# Reading an Antibody Interface on a Bacterial Cupin Domain

## The starting design

The target is a cupin type-2 domain-containing protein from Bacteria, and the binder is an antibody Fv. Cupins take their name from a small barrel of β-strands.

Target sequence: MSSFRARWDDLPEREVLTNNFRTAMTGKETGVNRIRWIHPTVVPTHSHPDCEQTVIVTKGRIIFTVEDDEFTLEPGEIAILPRNVPHGGRSIEGEAEFIEIFAPTRIENLLGFVGSSSMPDPDEGTGA

Starting design, heavy then light chain: VH: EVKLVESGGGLGQPGGSLRLSCATSGFTISKYAMNWARQPPGKALEWLGFILDKFHGETTEYSASVKGRFTISRDNSQGILYLQMNTLRAEDSATYYCARGNPKGFDYWGQGTSVTVSS VL: DVLMTQTPLSLPVSLGDQASISCRFSQSSVYGDPSYFLEWYLQKSGQSPKLLIYKASDRASGVPDRFSGSGSGTDFTLKISRVEAEDLGVYYCFQGLKLPLTFGGGTKLEIK

This is the structural model for those sequences.
């Protein structure tokens, strides 16, 4: 599989917080995540001093908090968060999925993928 | 089958340079994050930096202790990871390890190569 | 930086004893739960480190079931239910949660 394209389902998915699953593909200038939430999921308020974040909901609904405002994002809706804007979110029900884009790339999103990001794992098919 | 072998260690001078190599086999190096760590004699392990896989931009990051002085690179076709060590200091004296990164942790390590920087 | 505090620094045991080693993160992160990024390594004398536990509690391939990891929040424990001679060495915890990545200071498991 070339380094210019991948299928989300062929890339490693990792649970990074309870019920919060991340898959990542990163270029030189931007990083892209597919995020999958299973209810209940909570992401506490935080900000990114080093990057701008875009959120695009593709499945289900989430509650998104920006500064003092709270609103629901549904499939097809988008939010753009400049640097230092406080934000967080939580699940509503069932499963939700959204795309995150960071410019420039956020290295912390890649922690937990400090190994193979390709499918299949070439060396460690053995469970134990 | 997976194997990592460091080389290039030895005696260095303060302010000088050394280049360490980590020869790999049994896997495709560009599909993995590769790490460097070191261990001064009798002391704890210290993470130095990584170079990420091709799907994560081959991004490099470094610990504060070496940032600006050390550079991680790799030759994907030959399967060799490098650590370029510039502006050497006495505190850089340590055994240096390369390690393969995996979502399950650092699953393979080299045997280490020793660097001594004269005081 | 996330400081990884291990206790004890030295743990003298007799073969067959149970051993317990603690590791504490100095802080957590909204980017990930510490338990998903905690690893344990064993370094035997004269050898390179070897991965024992990842995700706080999952054993790496080939690691015997006498090793178990547990914990939550910022406090984690590695337990060896029945120490064998091959288990002697220095144990390190490690966090992959936040840059810079950091090891604990080590715990030496040694014979009384």
């Amino acid at each position: 599989m070339s380094s210019f394209r991948a299928r989300w389902d062929d890339l490693p998915e990792r649970e990074v917080l309870t019920n919060n699953f991340r898959t990542a593909m990163t270029g030189k200038e931007t990083g892209v995540n597919r995020i999958r939430w299973i209810h209940p999921t909570v992401v506490p308020t935080h900000s990114h001093p080093d990057c701008e974040q875009t959120v695009i909901v593709t499945k289900g609904r989430i509650i998104f908090t920006v500064e003092d405002d709270e609103f629901t994002l549904e499939p097809g809706e988008i939010a753009i968060l400049p640097r230092n804007v406080p934000h967080g979110g939580r699940s509503i029900e069932g499963e939700a999925e959204f795309i995150e884009i960071f410019a420039p790339t956020r290295i912390e999103n890649l922690l937990g993928f400090v190994g193979s990001s390709s499918m299949p794992d070439p060396d460690e098919g053995t469970g134990a | 089958e997976v194997k990592l072998v460091e080389s290039g260690g030895g005696l260095g001078q303060p302010g000088g340079s050394l280049r360490l190599s980590c020869a790999t086999s049994g896997f495709t190096i560009s599909k993995y994050a590769m790490n460097w760590a070191r261990q001064p004699p009798g002391k704890a392990l210290e993470w130095l930096g990584f170079i990420l896989d091709k799907f994560h931009g081959e991004t490099t990051e470094y610990s504060a202790s070496v940032k600006g002085r050390f550079t991680i690179s790799r030759d994907n076709s030959q399967g060799i990871l490098y650590l370029q060590m510039n502006t050497l200091r006495a505190e850089d004296s340590a055994t240096y390890y390369c390690a393969r990164g995996n979502p399950k942790g650092f699953d393979y390590w080299g045997q280490g190569t020793s660097v001594t920087v004269s005081s | 930086d996330v400081l990884m505090t291990q206790t004890p620094l030295s743990l003298p045991v007799s073969l067959g004893d149970q051993a317990s080693i603690s590791c504490r993160f100095s802080q957590s992160s909204v980017y990930g739960d510490p338990s998903y990024f905690l690893e344990w390594y064993l370094q035997k004398s004269g050898q390179s480190p070897k991965l024992l536990i990842y995700k706080a509690s999952d054993r790496a391939s080939g690691v015997p079931d006498r090793f178990s990891g547990s914990g939550s929040g910022t406090d984690f424990t590695l337990k060896i239910s029945r120490v064998e001679a091959e288990d002697l060495g220095v144990y390190y915890c490690f966090q992959g949660l936040k840059l810079p990545l950091t090891f604990g200071g080590g715990t030496k498991l040694e014979i009384k």

Every structure and every effect described here is computed; nothing has been measured at the bench. Binder residues carry the prefix H: or L: and are numbered sequentially along each chain; residues without a prefix belong to the target.

The heavy chain's CDR-H2 lies along the target strand Ala24 to Thr26 and reaches the helical residues Ile107 and Leu110. H:Phe55 sits among Ser3, Ala6, Leu11 and Met25, while H:His56 lies between Thr26 and Phe113. CDR-H3 runs beside the loop around Val114 and Gly115. On the light chain, CDR-L1 covers the strand Arg14 to Leu17, with L:Tyr36 hydrogen-bonded to Glu15, and L:Leu99 in CDR-L3 rests against Ile107 and Leu111.

## 1. H:H56N

This round replaces a histidine in CDR-H2 with asparagine. The substitution is predicted to be strongly advantageous, and the new design becomes the parent. The histidine side chain hydrogen-bonds to the backbone of Ala24 and touches Ala24, Thr26, Leu110 and Phe113. Asparagine bonds instead to the backbone of Thr26 and keeps only Thr26 and Leu110 as neighbors. The whole pose shifts, and L:Leu99 gains a backbone hydrogen bond to Glu108. A smaller, neutral polar side chain probably suits this spot better than the bulkier ring.

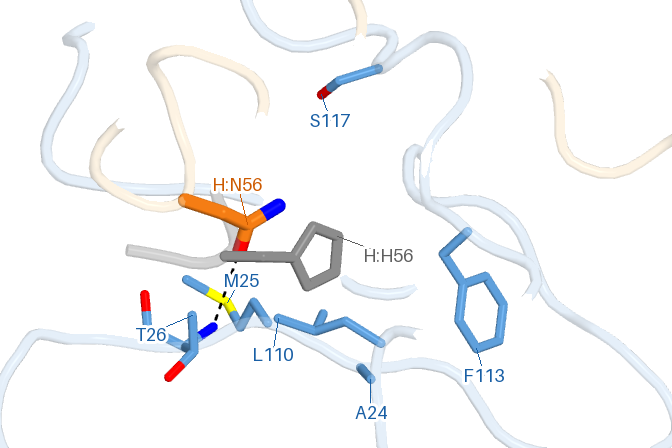
H:H56N near target residues Ala24, Thr26, Leu110 and Phe113, with the old side chain gray, the new one orange and the target's residues blue. These views use one predicted model apiece and draw its polar contacts as dashes; the text goes by what most predictions agree on, which may be fewer bonds.

## 2. H:F55T

Next door in CDR-H2, phenylalanine gives way to threonine. The substitution is predicted to be tolerated, ranking about level with the parent, which stays in place. The phenylalanine ring lies against Ala6, Leu11, Met25 and Met119; threonine keeps only Met25. Elsewhere, H:Lys54 loses a salt bridge with Asp123, while H:Tyr32 and H:Arg100 both engage Asp121, the latter through a salt bridge. These new polar contacts may offset the lost hydrophobic ones.

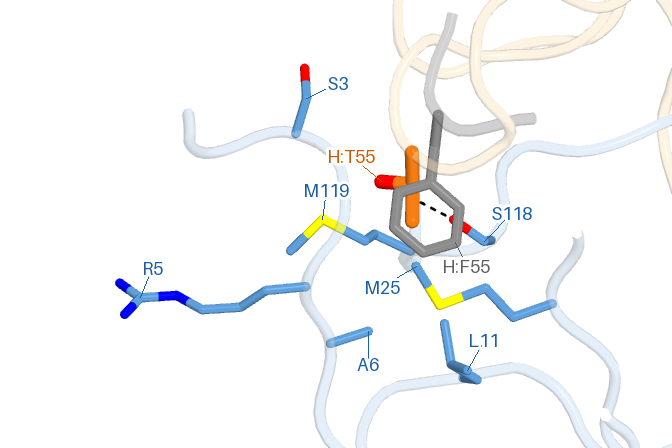
H:F55T near target residues Ala6, Leu11, Met25 and Met119.

## 3. L:Y36L

The light chain's turn comes with a tyrosine in CDR-L1, replaced by leucine. In silico the variant underperforms the parent by a wide margin and is dropped. In the parent, L:Tyr36 hydrogen-bonds to Glu15, lies against Glu15, Val16 and Leu17, and uses its own backbone to bond with Arg14. The leucine variant gives no reliable pose, so its contacts cannot be read. What is certain is that leucine has no hydroxyl with which to replace the bond to Glu15, a likely part of the loss.

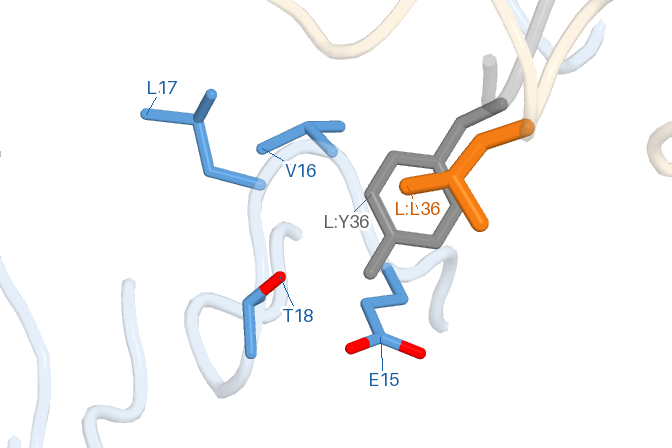
L:Y36L near target residues Glu15, Val16 and Leu17.

## 4. H:G57A with L:G96V

Two glycines change together: one in CDR-H2 to alanine, one in CDR-L3 to valine. The pair outperforms the parent in silico and becomes the new parent. H:Ala57 keeps the backbone hydrogen bond to Lys28 that the glycine made, and its added methyl group rests against Gly27 and Lys28. L:Val96 only grazes Leu111 and Gly112, much as the glycine grazed Leu111. The small extra surface at H:57 may help, but the two substitutions were never separated, so neither can claim the gain.

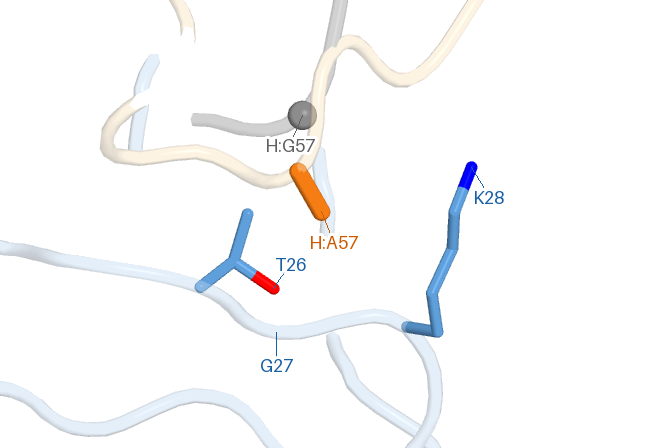
H:G57A near target residues Thr26, Gly27 and Lys28.

## 5. L:Y36S

Back at L:36, the parent's tyrosine is exchanged for serine. This is predicted to be severely damaging, and the parent stands. Serine retains the backbone hydrogen bond to Arg14 but loses everything the tyrosine side chain provided: the bond to Glu15 and the packing against Glu15, Val16 and Leu17. Serine does carry a hydroxyl, so the likely lesson is that a hydroxyl without the large ring is not enough here.

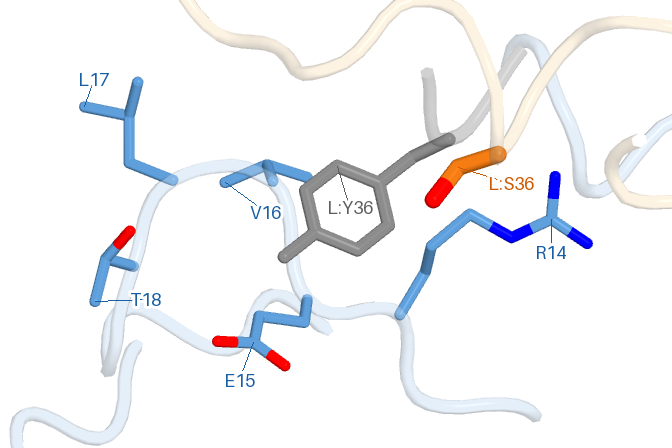
L:Y36S near target residues Arg14, Glu15, Val16 and Leu17.

## 6. H:N56R

At H:56, the asparagine carried forward from the first round is replaced by arginine. The variant is predicted to be far inferior to the parent and is not kept. Its side chain hydrogen-bonds to the backbone of Ala24 rather than Thr26, and it touches Phe113 as well as Thr26 and Leu110. The pose shifts again. Local contacts are not fewer, so they do not explain the result; the size and charge of arginine are plausible culprits.

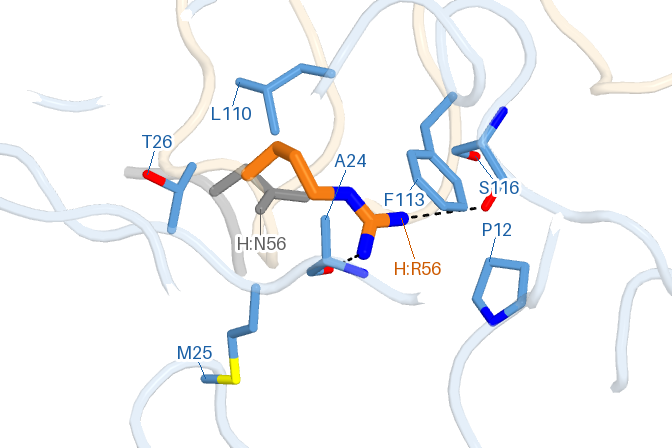
H:N56R near target residues Ala24, Thr26, Leu110 and Phe113.

## 7. H:T59E with L:V30T

This pair puts glutamate for threonine in CDR-H2 and threonine for valine in CDR-L1. Together they are predicted to be highly damaging, and the parent remains. H:Glu59 keeps the contact with Ile107 and even forms a salt bridge with Lys28. L:Thr30 does little more than brush His46, which the valine had packed against. The visible contacts do not account for so large a drop, and the two substitutions cannot be told apart.

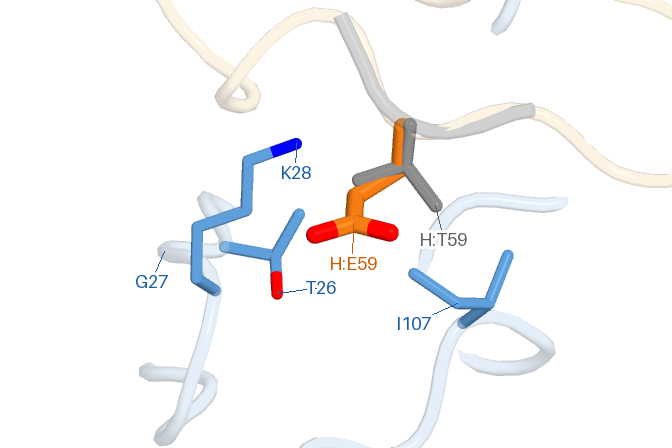
H:T59E near target residues Lys28 and Ile107.

## 8. H:P103E with L:Y36S

Here a CDR-H3 proline becomes glutamate, and the serine at L:36 returns. The combination underperforms the parent by a large margin in silico and is set aside. H:Glu103 reproduces the proline's contacts with Pro12 and Phe113 and its backbone bond to Arg14. L:Ser36 again lacks the tyrosine's contacts with Glu15, Val16 and Leu17. Because that serine alone fared very badly in this same parent, it probably explains much of the loss, and the round says little about the glutamate.

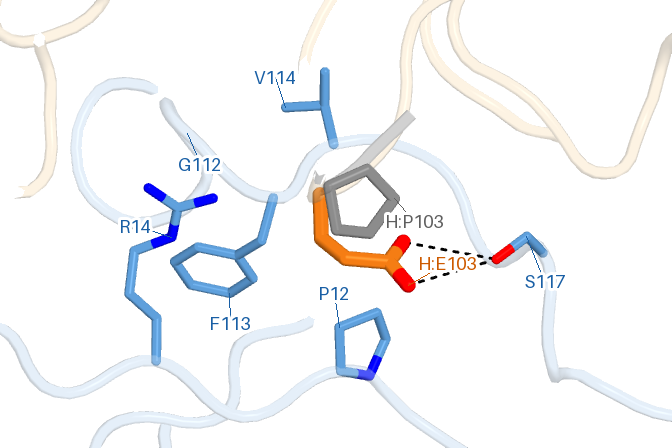
H:P103E near target residues Pro12, Arg14 and Phe113.

## 9. L:Y36D

Aspartate now takes the place of the tyrosine at L:36. The change is predicted to be severely damaging, so the parent is unchanged. Aspartate holds no lasting contact with the target: the side-chain bond to Glu15, the backbone bond to Arg14 and the surrounding packing all vanish. Besides lacking the ring, aspartate brings a negative charge to a site beside the negative Glu15, which is likely unfavorable.

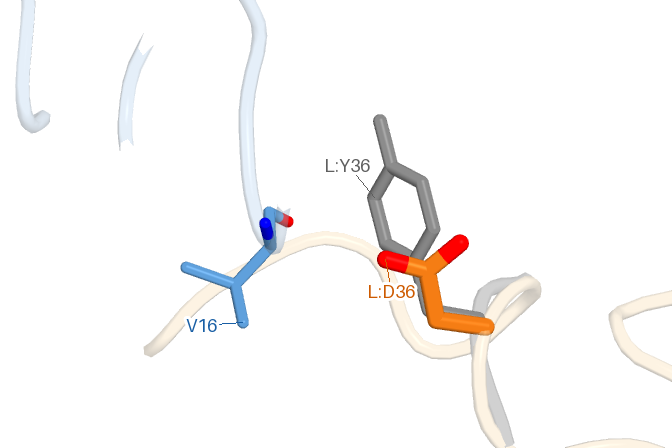
L:Y36D near target residue Val16, with the old binder laid onto the new pose.

## 10. H:N56K with L:Y54W

Lysine replaces asparagine at H:56, while a light-chain framework tyrosine becomes tryptophan. The pair is predicted to be far worse than the parent and goes no further. H:Lys56 bonds to the backbone of Ala24 and touches Ala24, Thr26, Leu110 and Phe113, much as arginine did. L:54 has no steady target contact before or after. A long, charged side chain again seems a poor fit at H:56, though the tryptophan's share is untested.

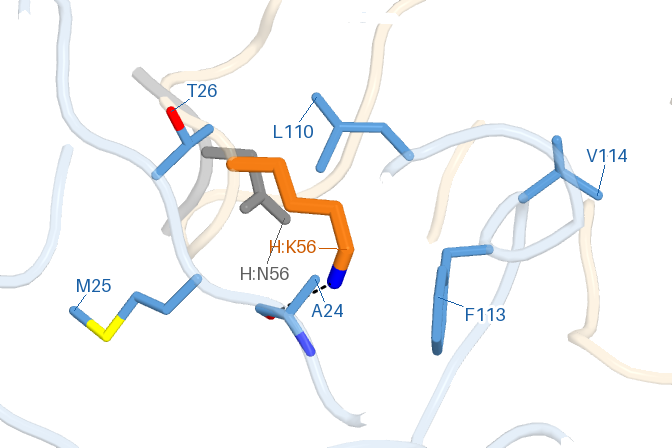
H:N56K near target residues Ala24, Thr26, Leu110 and Phe113.

## 11. L:D33L with L:L99K

Two light-chain positions change: aspartate to leucine in CDR-L1, and leucine to lysine in CDR-L3. In silico, the double variant falls far below the parent, which is retained. L:Leu33 preserves the backbone pairing with Val16 and adds contact with Leu17. L:Lys99 still touches Ile107 and Glu108 but loses Leu111 and the backbone bond to Glu108. Placing a charge beside hydrophobic Ile107 and Leu111 is a likely cost, although the pair leaves blame undivided.

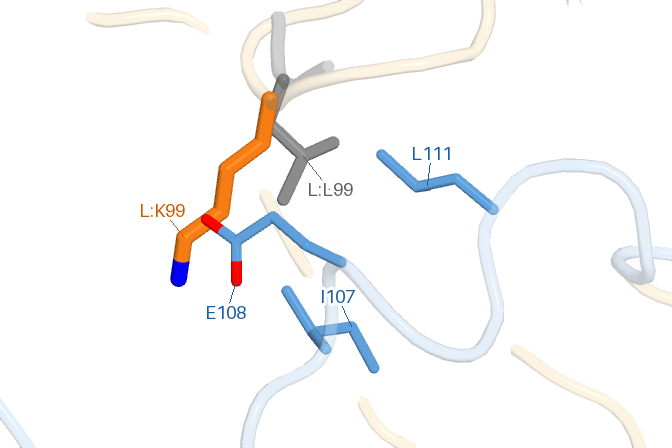
L:L99K near target residues Ile107, Glu108 and Leu111.

## 12. H:G26T with H:P103E

Threonine replaces a glycine in CDR-H1, and glutamate returns at H:103, this time with L:Tyr36 intact. The pair is predicted to be advantageous and becomes the parent. H:Glu103 keeps its backbone bond to Arg14 and its contact with Phe113, gives up Pro12, and gains a side-chain hydrogen bond to Ser117. H:26 has no steady target contact with either residue. The polar match with Ser117 may contribute, but no variant isolates it.

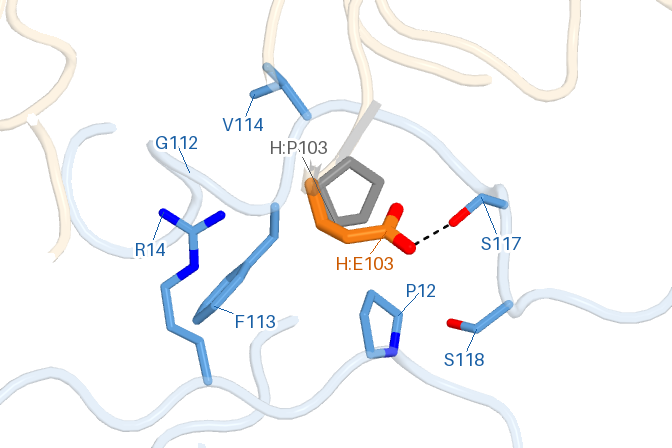
H:P103E near target residues Pro12, Arg14, Phe113 and Ser117.

## 13. H:F55G with L:K98Q

Glycine replaces phenylalanine at H:55, and glutamine replaces lysine in CDR-L3. The result is predicted to be strongly damaging, and the parent holds. The phenylalanine lies against Ser3, Met25 and Met119; glycine, with no side chain, makes only glancing contacts. H:Lys31 also loses its hydrogen bond to the backbone of Met119. L:98 merely skims Glu108 and Leu111 in both forms. The emptied site at H:55 is the likelier cause, but not a proven one.

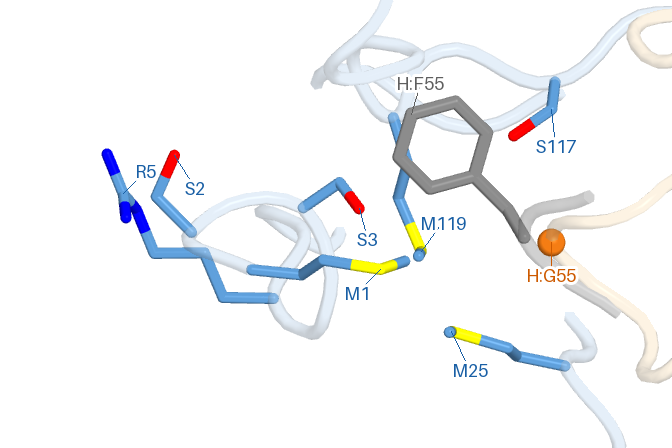
H:F55G near target residues Ser3, Met25 and Met119.

## 14. L:F37I

In CDR-L1, isoleucine takes the place of phenylalanine. The substitution is predicted to be severely damaging, leaving the parent as it was. The phenylalanine rests against Arg14 and Val16, whereas isoleucine makes no steady contact. Farther away, H:Phe50 loses Leu111 and H:Lys31 loses its bond to Met119. Isoleucine is hydrophobic too, so the larger aromatic ring is probably what matters.

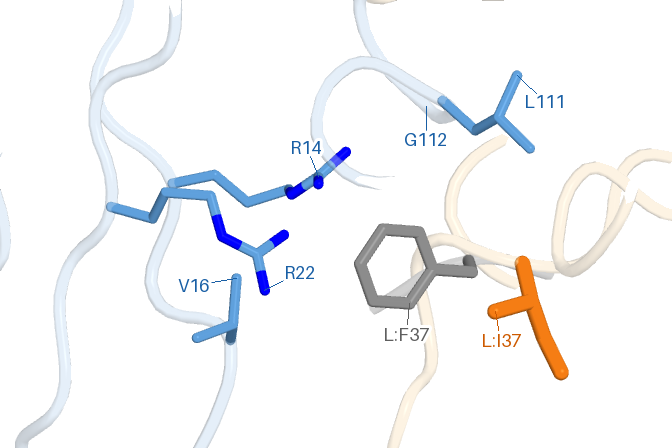
L:F37I near target residues Arg14 and Val16.

## The final design

The overall best is the parent set in round 12, carrying H:G26T, H:H56N, H:G57A, H:P103E and L:G96V. It is predicted to be far better than the starting design.

Final design, heavy then light chain: VH: EVKLVESGGGLGQPGGSLRLSCATSTFTISKYAMNWARQPPGKALEWLGFILDKFNAETTEYSASVKGRFTISRDNSQGILYLQMNTLRAEDSATYYCARGNEKGFDYWGQGTSVTVSS VL: DVLMTQTPLSLPVSLGDQASISCRFSQSSVYGDPSYFLEWYLQKSGQSPKLLIYKASDRASGVPDRFSGSGSGTDFTLKISRVEAEDLGVYYCFQVLKLPLTFGGGTKLEIK

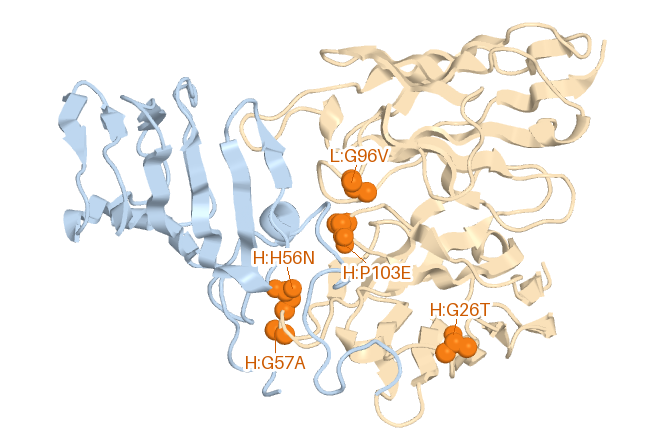
The whole final complex, with the target pale blue, the binder pale orange and the side chains that differ from the start shown as orange spheres.

## What this target wants from a binder

The predictions favor an aromatic anchor on the strand Arg14 to Leu17. L:36 wants tyrosine, whose ring and hydroxyl work together; leucine, serine and aspartate all fail. Beside it, L:37 favors phenylalanine over isoleucine.

Near Thr26 and Leu110, H:56 favors the compact, neutral, polar asparagine. Histidine ranks well below it, as do arginine and, in a paired test, lysine. H:55 seems to need some side chain facing Met25: threonine matched phenylalanine in an earlier parent, while glycine failed alongside another change.

Against Ile107 and Leu111, a hydrophobic L:99 looks preferable to a charged one, though that evidence also comes from a pair. Alanine at H:57 and glutamate at H:103 are reasonable choices, each supported only in company. Above all, the predictions advise against stripping the rings from CDR-L1 or placing long, charged side chains at H:56. An added contact, even a salt bridge, is no guarantee of a better design.